# A Minibinder Against the Helical Face of BetI

The target, the HTH-type transcriptional regulator BetI from Roseibium: MPKIGMEAERRRSLISATVDAIHECGYCDITMAQIARRAGVSGGLVHHYFGSKDQLLAATMRHLLKDLGDGIRERLSAAETPRERISAIIKGNFGGGQFQPAVIAAWLAFYVQSRTTQSNARLLQIYSARLTSNLTYNLRHFLKQNDASRVAEGIASMIDGVWIRQALRGKKVNRDDAVAMVEDYVDAQISHLTSTPPSALEQDKRSK

The starting binder, 71 residues long: SDEEELDEFFKELREKIEELQRKGVSREKIIKAVNKYVEEFAKKEDIDEDDEEILVQFGEEMVYNRPPPKD

A model of the two together, with the target as the first chain:
Amino acid sequence: MPKIGMEAERRRSLISATVDAIHECGYCDITMAQIARRAGVSGGLVHHYFGSKDQLLAATMRHLLKDLGDGIRERLSAAETPRERISAIIKGNFGGGQFQPAVIAAWLAFYVQSRTTQSNARLLQIYSARLTSNLTYNLRHFLKQNDASRVAEGIASMIDGVWIRQALRGKKVNRDDAVAMVEDYVDAQISHLTSTPPSALEQDKRSK
Amino acid sequence: SDEEELDEFFKELREKIEELQRKGVSREKIIKAVNKYVEEFAKKEDIDEDDEEILVQFGEEMVYNRPPPKD
Repeated sequence: MPKIGMEAERRRSLISATVDAIHECGYCDITMAQIARRAGVSGGLVHHYFGSKDQLLAATMRHLLKDLGDGIRERLSAAETPRERISAIIKGNFGGGQFQPAVIAAWLAFYVQSRTTQSNARLLQIYSARLTSNLTYNLRHFLKQNDASRVAEGIASMIDGVWIRQALRGKKVNRDDAVAMVEDYVDAQISHLTSTPPSALEQDKRSK
Repeated sequence: SDEEELDEFFKELREKIEELQRKGVSREKIIKAVNKYVEEFAKKEDIDEDDEEILVQFGEEMVYNRPPPKD
């Protein structure tokens, strides 16, 4: 029986090699043979585990999504209030290696491929649903369902947009600024939607 | 469609978690129930093991969120 620990290490090595290859060569130009060489395995082994370049990208994105989810879950477990949980989700999405050049390149390739590849589309759908569901759930402590859903979508959109603009700038990434932009939007939306026209519903002194 | 099936699954999963939380079931037991529910869904929908792991993570994240007010 083959060694299971070695098989898992080979899969991880192939995923790492794929991320690096996408960064160096671009997704359209990489080949399974190049990935095999970077990982120190045969091209036949790569085809055996993954079948195709698109399937290897999907496996790569599952790995990155699992890493992202681990970071968010760790931060959520330390959060004590609904507002802190919203911050945990925001910070988790800008945390870890999300601004490493190789990871940026992999995410951009994933977004493009999700338009034509069913498995990538499913992964993107799961990611999107996780983000908006977790945000909406915590926002419901402040807002009615319709407002919570709309604000959650706005937060998710801003996370993606701020991330993309920071990632493609060619300047030094400022994670704190990215987080602050989204946090400011959250606070502004909660404040606006819980305020009365005028002060009658400004229940800041009672509704925390 | 796959999108509609996933949306329905997420709604059902969240409802199950909320029910268990309101009954005072421990977090550890809720997580076990979530994992079993995800496993059953993945088998039913022929979802591969790697995608199932992502769904399990999502379910566990839901457990850390408190139920919203009923209003």

The site was a helical surface of BetI, rich in arginine. The target's Arg11, Arg62 and Arg122 lay at one end, Ile126, Ala129 and Arg130 in the middle, and Arg85, Asn134 and Tyr137 at the other end. The binder met it with helices 1 and 3 and nearby loops.

All structures and effects on binding described here were computed, and none was tested by experiment. Each candidate was made from the best binder so far, the incumbent, and compared with it.

## The acidic rim and helix 1

The first candidate, D50E/D71G, showed parity with the starting design in predicted binding. The longer Glu50 kept the salt bridge to the target's Arg11 and added one to Arg62. At the binder's tail, Gly71 lost a backbone hydrogen bond to the target's Arg140. The effects may have cancelled, and neither mutation was retained.

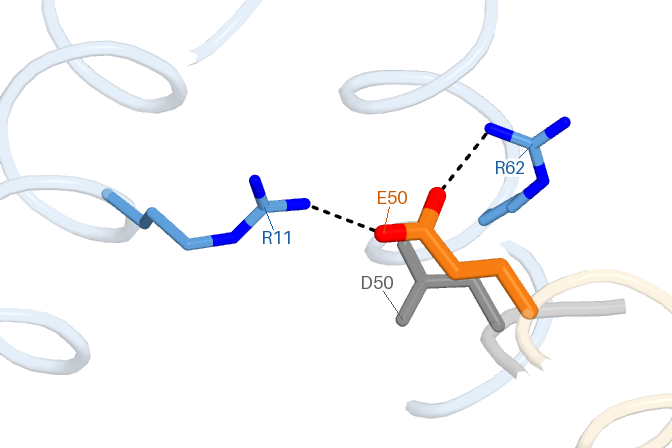
D50E beside the target's Arg11 and Arg62, with the old side chain gray, the new one orange and target residues blue. The close-ups each come from a single predicted structure, whose polar contacts are dashed; the description keeps to bonds found in a majority of the models.

Introducing F10N was predicted to leave binding intact. The binder's Phe10 had rested on the target's Ala129, which asparagine only grazed. The ring apparently contributed little in this setting, and the incumbent stood.

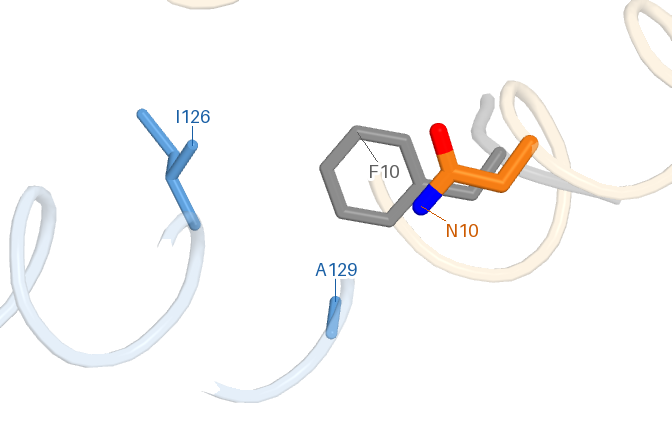
F10N with the target's Ile126 and Ala129.

When the binder took on D2E/D50E, its modeled engagement was enhanced. Glu2 gave up a hydrogen bond to the target's Gln118 but kept the salt bridge to Arg122, while Glu50 exchanged the target's Arg11 for Arg62 as its ionic partner. Glutamate's extra methylene may have eased the reach to these flexible arginines, though neither mutation was tested alone. Both were carried forward.

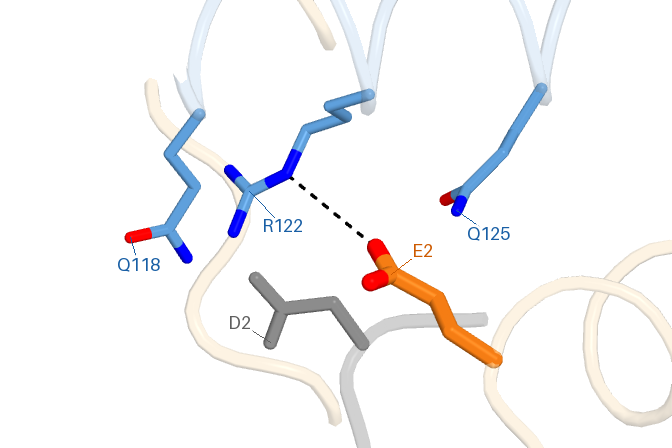
D2E with the target's Gln118, Arg122 and Gln125.

## The middle of the interface

With F58Q/P68N in place, the target was predicted to be engaged less well than by the incumbent. The binder's Phe58 had packed against the target's Arg130, and glutamine touched both that residue and Ile126. Position 68 had no steady contact before or after. A polar amide was probably a poor substitute for a ring here, although losing proline could also have loosened the tail.

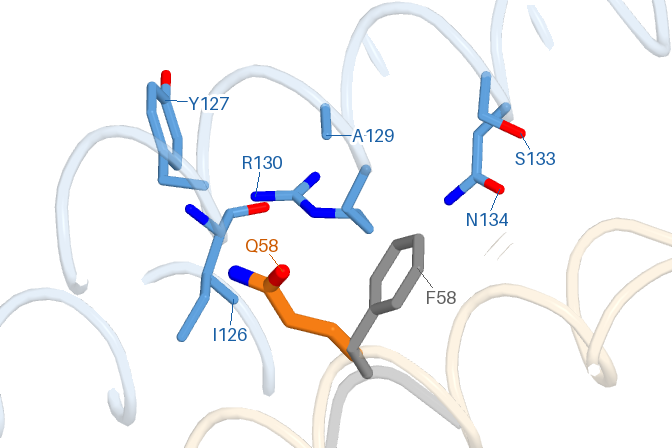
F58Q among the target's Ile126, Tyr127, Arg130 and their neighbors.

Introducing R14F/F58N sharply decreased computed affinity, and the binder could no longer be placed reliably. Its Arg14 had hydrogen-bonded to the target's Ser133 and Asn134, which a phenyl ring cannot do, and position 58 again lost its aromatic surface. Either change could have been responsible.

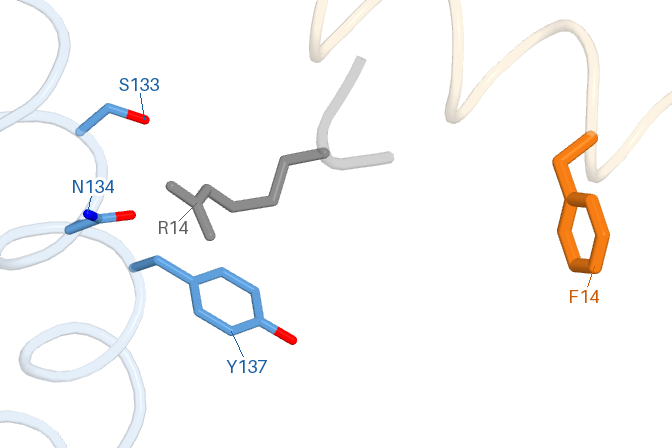
R14F, laid onto the earlier design's pose, with the target's Ser133, Asn134 and Tyr137.

The E18R/E61R substitutions greatly reduced predicted affinity and left the binding mode uncertain. The binder's Glu18 had only brushed the target's Tyr137, but Glu61 had formed a salt bridge with Arg130 and a hydrogen bond with Asn134. Reversing that charge beside an arginine seemed the likelier cause, although both mutations added positive charge opposite a basic surface.

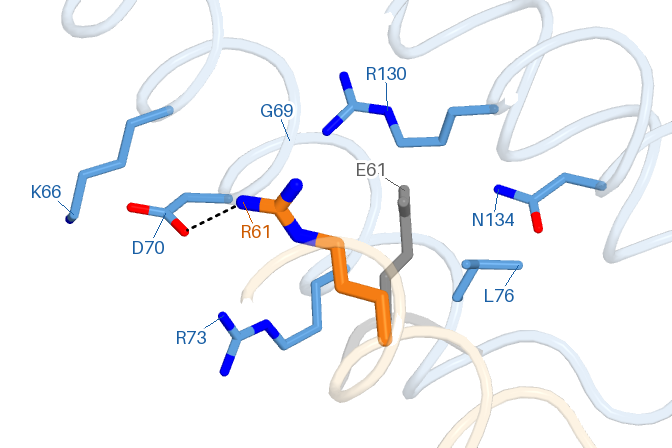
E61R with the target's Arg73, Arg130, Asn134 and surrounding residues.

## The connecting loop and the flanks

Binding was modeled for D46M/D48A, and the result was about level with the incumbent, which stayed. Both loop aspartates had made only glancing contact with the target's Arg122, and the binder's Asp48 also with Arg62. Their replacements held no steady contact. Acidic groups that merely lay near the arginines appeared dispensable.

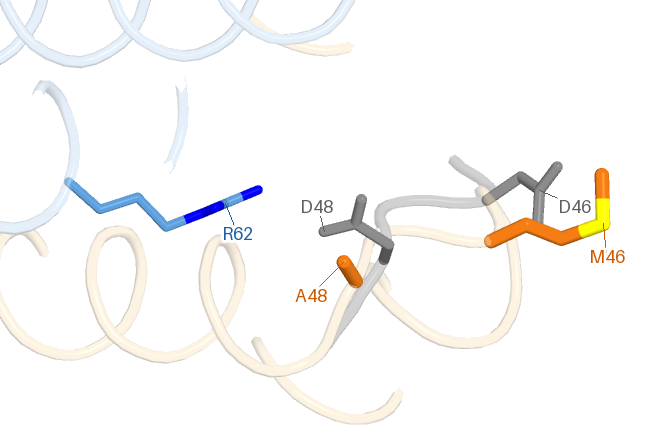
D48A and D46M with the target's Arg62.

Introducing E18Y/L55K was predicted to lower binding severely, and no dependable arrangement of the complex emerged. The binder's Glu18 had been marginal, whereas Leu55 had packed on the target's Ile126. Lysine plausibly placed a charge in a nonpolar contact, though the bulky tyrosine could not be excluded as a cause.

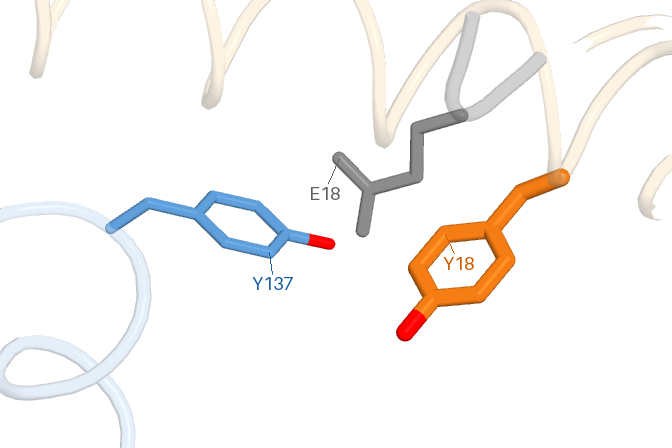
E18Y, laid onto the earlier design's pose, with the target's Tyr137.

## The far end of helix 3

When the binder took on R14L/N65Q, its expected engagement was impaired. Leu14 lost arginine's hydrogen bonds to the target's Ser133 and Asn134. The binder's Asn65 had hydrogen-bonded to the target's Asn134 and Asn138, but the longer glutamine only packed against Leu76 and Asn134. The binder's Glu61 also lost its bond to Asn134, suggesting a disturbed fit that could not be assigned to one mutation.

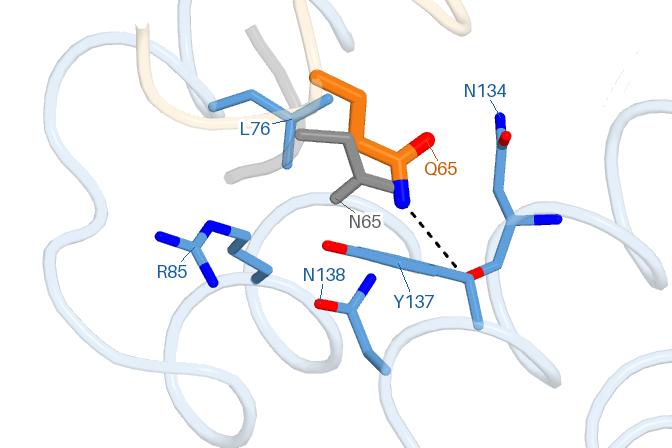
N65Q with the target's Leu76, Asn134 and Asn138.

With N65A in place, the target was engaged better in the model, and this candidate became the incumbent. Alanine gave up the amide's hydrogen bonds and packed on the target's Asn134, while its backbone bonded to Arg85 and Asn138. A small, helix-favoring residue probably let the main chain settle closer. The binder's Arg14 lost its hydrogen bonds too, so those were evidently not essential.

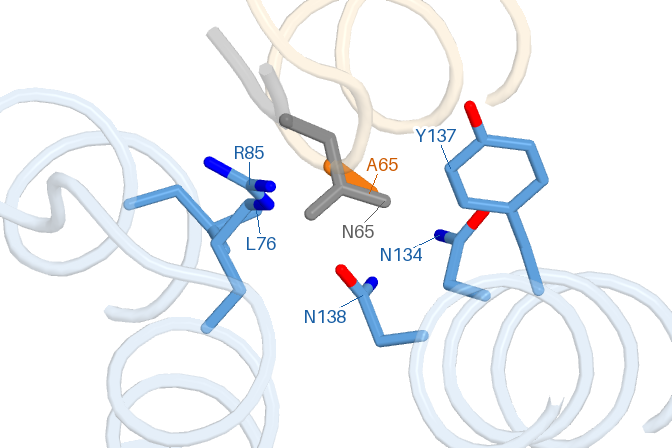
N65A with the target's Arg85, Asn134 and Asn138.

## Helices 1 and 3 and the tail

Introducing E2P/F58G caused a steep fall in predicted affinity, with no trustworthy placement of the binder. Its Glu2 had engaged the target's Gln118 and Arg122, and Phe58 had covered Ile126, Ala129 and Arg130. Proline removed a charge, while glycine presumably left a cavity and weakened helix 3. Their separate costs were unknown.

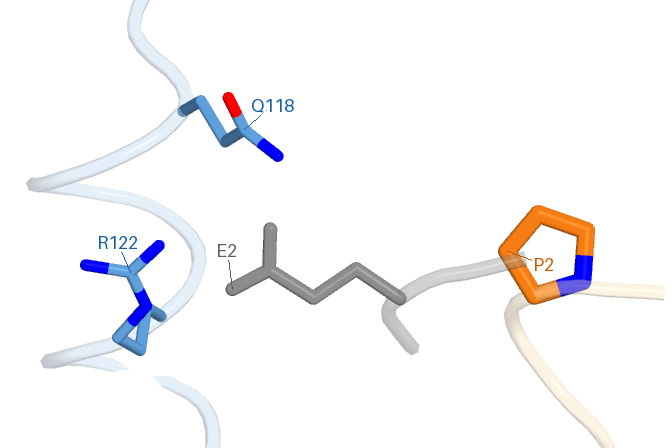
E2P, laid onto the earlier design's pose, with the target's Gln118 and Arg122.

The R14D/Q57H substitutions enhanced computed affinity, and both were kept. His57 reproduced glutamine's contacts, packing on the target's Lys66 and Gly69 and hydrogen-bonding to Asp70 and the Lys66 backbone. Asp14, like the arginine just before it, scarcely reached the target. These direct contacts did not explain the gain. A more negative binder may have suited the basic surface, and nearby the binder's Leu6 and Phe10 gained packing on the target's Ile126 and Arg130, respectively.

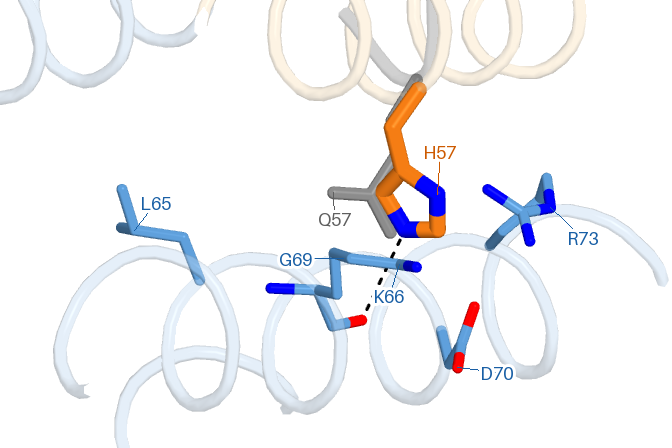
Q57H with the target's Lys66, Gly69 and Asp70.

Binding was examined for F10A, and the prediction was a loss relative to the incumbent. The binder's Phe10 by now lay across the target's Ile126, Ala129 and Arg130, whereas alanine merely skimmed Ser133. A methyl group apparently could not cover this patch.

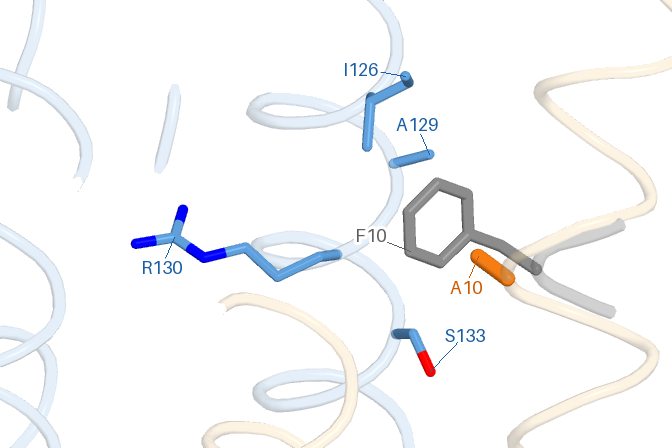
F10A with the target's Ile126, Ala129, Arg130 and Ser133.

Introducing K16L/P68D was expected to leave binding about the same. Neither binder position held a steady contact before or after, which was consistent with their tolerance. The incumbent remained.

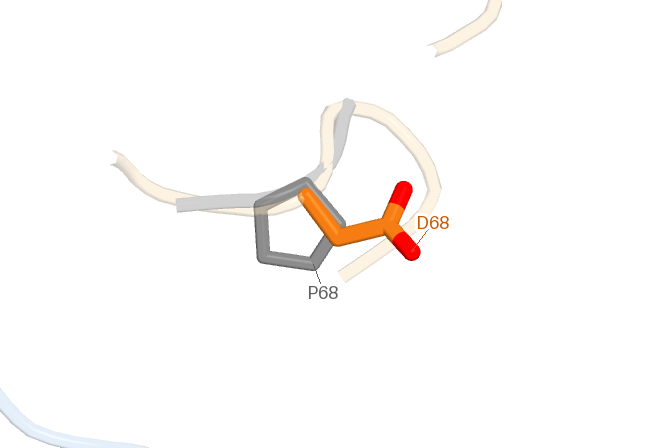
P68D, with no target residue close enough to be drawn.

When the binder took on F10N, this time in the current incumbent, its predicted engagement was impaired. Asparagine again only grazed the target's Ala129, but the ring it replaced had now also been packing on Ile126 and Arg130. A mutation that was neutral in the starting design had become costly, probably because there was more contact to lose.

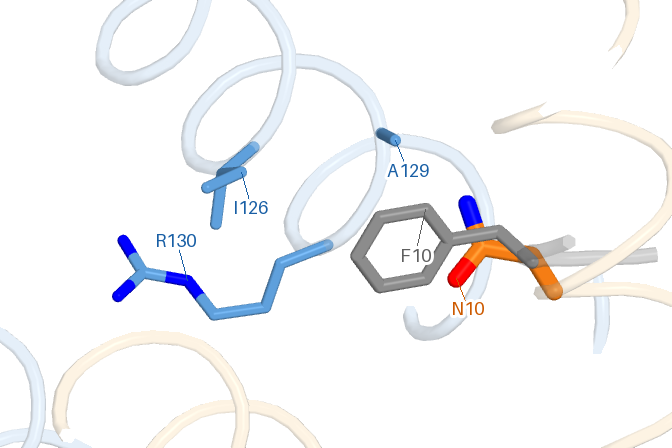
F10N with the target's Ile126, Ala129 and Arg130.

## The contact face of helix 3

With D7Q/E61F in place, modeled engagement was far worse than the incumbent's. Gln7 lost aspartate's hydrogen bond to the target's Gln125. Phe61 packed on the target's Gly69, Arg73 and Arg130, but forfeited the salt bridge to Arg130 and the hydrogen bond to Asn134. Nonpolar contact seemed a poor exchange for these polar bonds, although the mutations were not separated.

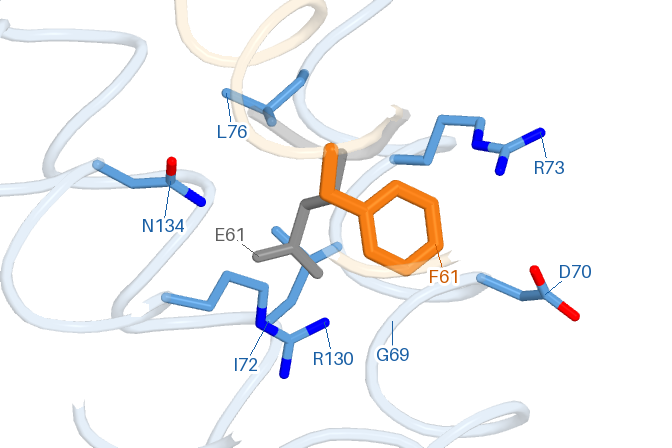
E61F with the target's Gly69, Arg73, Arg130 and Asn134.

Introducing F58L decreased predicted affinity. Leucine kept contact with the target's Ile126 and Arg130 but no longer reached its Leu65 or Tyr127. This single mutation suggested that hydrophobicity was not enough, and that the size and shape of the ring mattered.

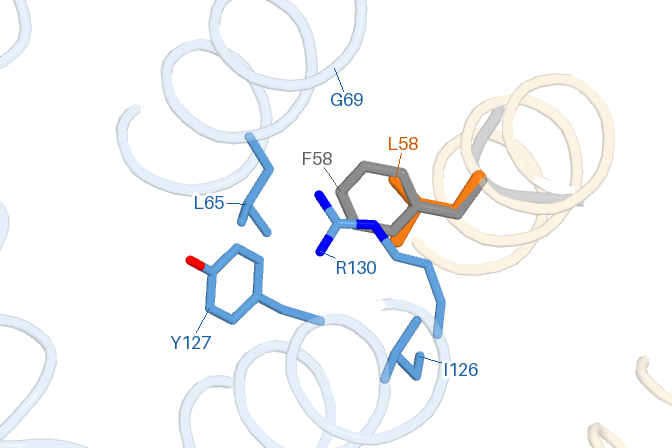
F58L with the target's Leu65, Ile126, Tyr127 and Arg130.

The F10N/A65L substitutions reduced computed affinity by a wide margin. Asn10 again surrendered the ring's packing. Leucine at binder position 65 added packing on the target's Arg85 and Ile89 but lost the backbone hydrogen bonds to Arg85 and Asn138. Since F10N alone had cost less, leucine probably added to the loss, perhaps by propping the helix away from the target.

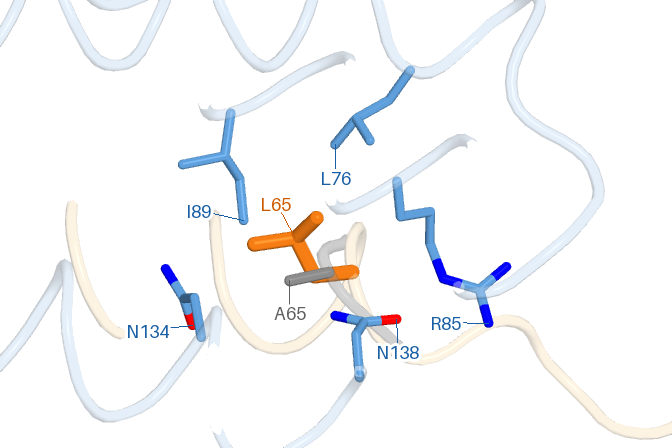
A65L with the target's Leu76, Arg85, Ile89, Asn134 and Asn138.

## The whole interface

The best design carried D2E/R14D/D50E/Q57H/N65A. It was predicted to bind far better than the starting design, with a confidently modeled interface.

Its sequence: SEEEELDEFFKELDEKIEELQRKGVSREKIIKAVNKYVEEFAKKEDIDEEDEEILVHFGEEMVYARPPPKD

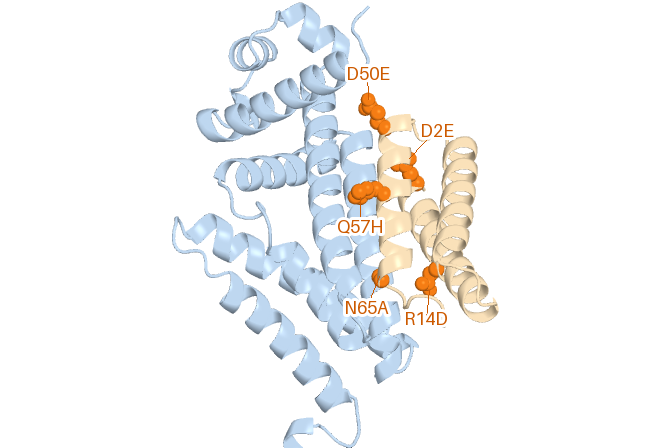
The final complex, with the target pale blue, the binder pale orange and the side chains that differ from the start as orange spheres.

The predictions favored a nonpolar center over the target's Ile126 and Arg130, with phenylalanine at binder positions 10 and 58 and, less certainly, leucine at 55. Around it they favored acids paired with the target's arginines: the binder's Glu61 with Arg130, Glu50 with Arg11 and Arg62, Glu2 with Arg122, and Asp51 with Arg62 and Arg122. Binder position 65 did best with alanine, whose backbone could reach the target's Arg85 and Asn138. The binder's Asp14 and His57 were supported only as a pair, while positions 16, 46, 48 and 68 tolerated some change.

The predictions argued against smaller or polar replacements for the two rings and, on evidence from paired mutations, against bulk at binder position 65, losing the acid at 61, and adding positive charge opposite this arginine-rich face.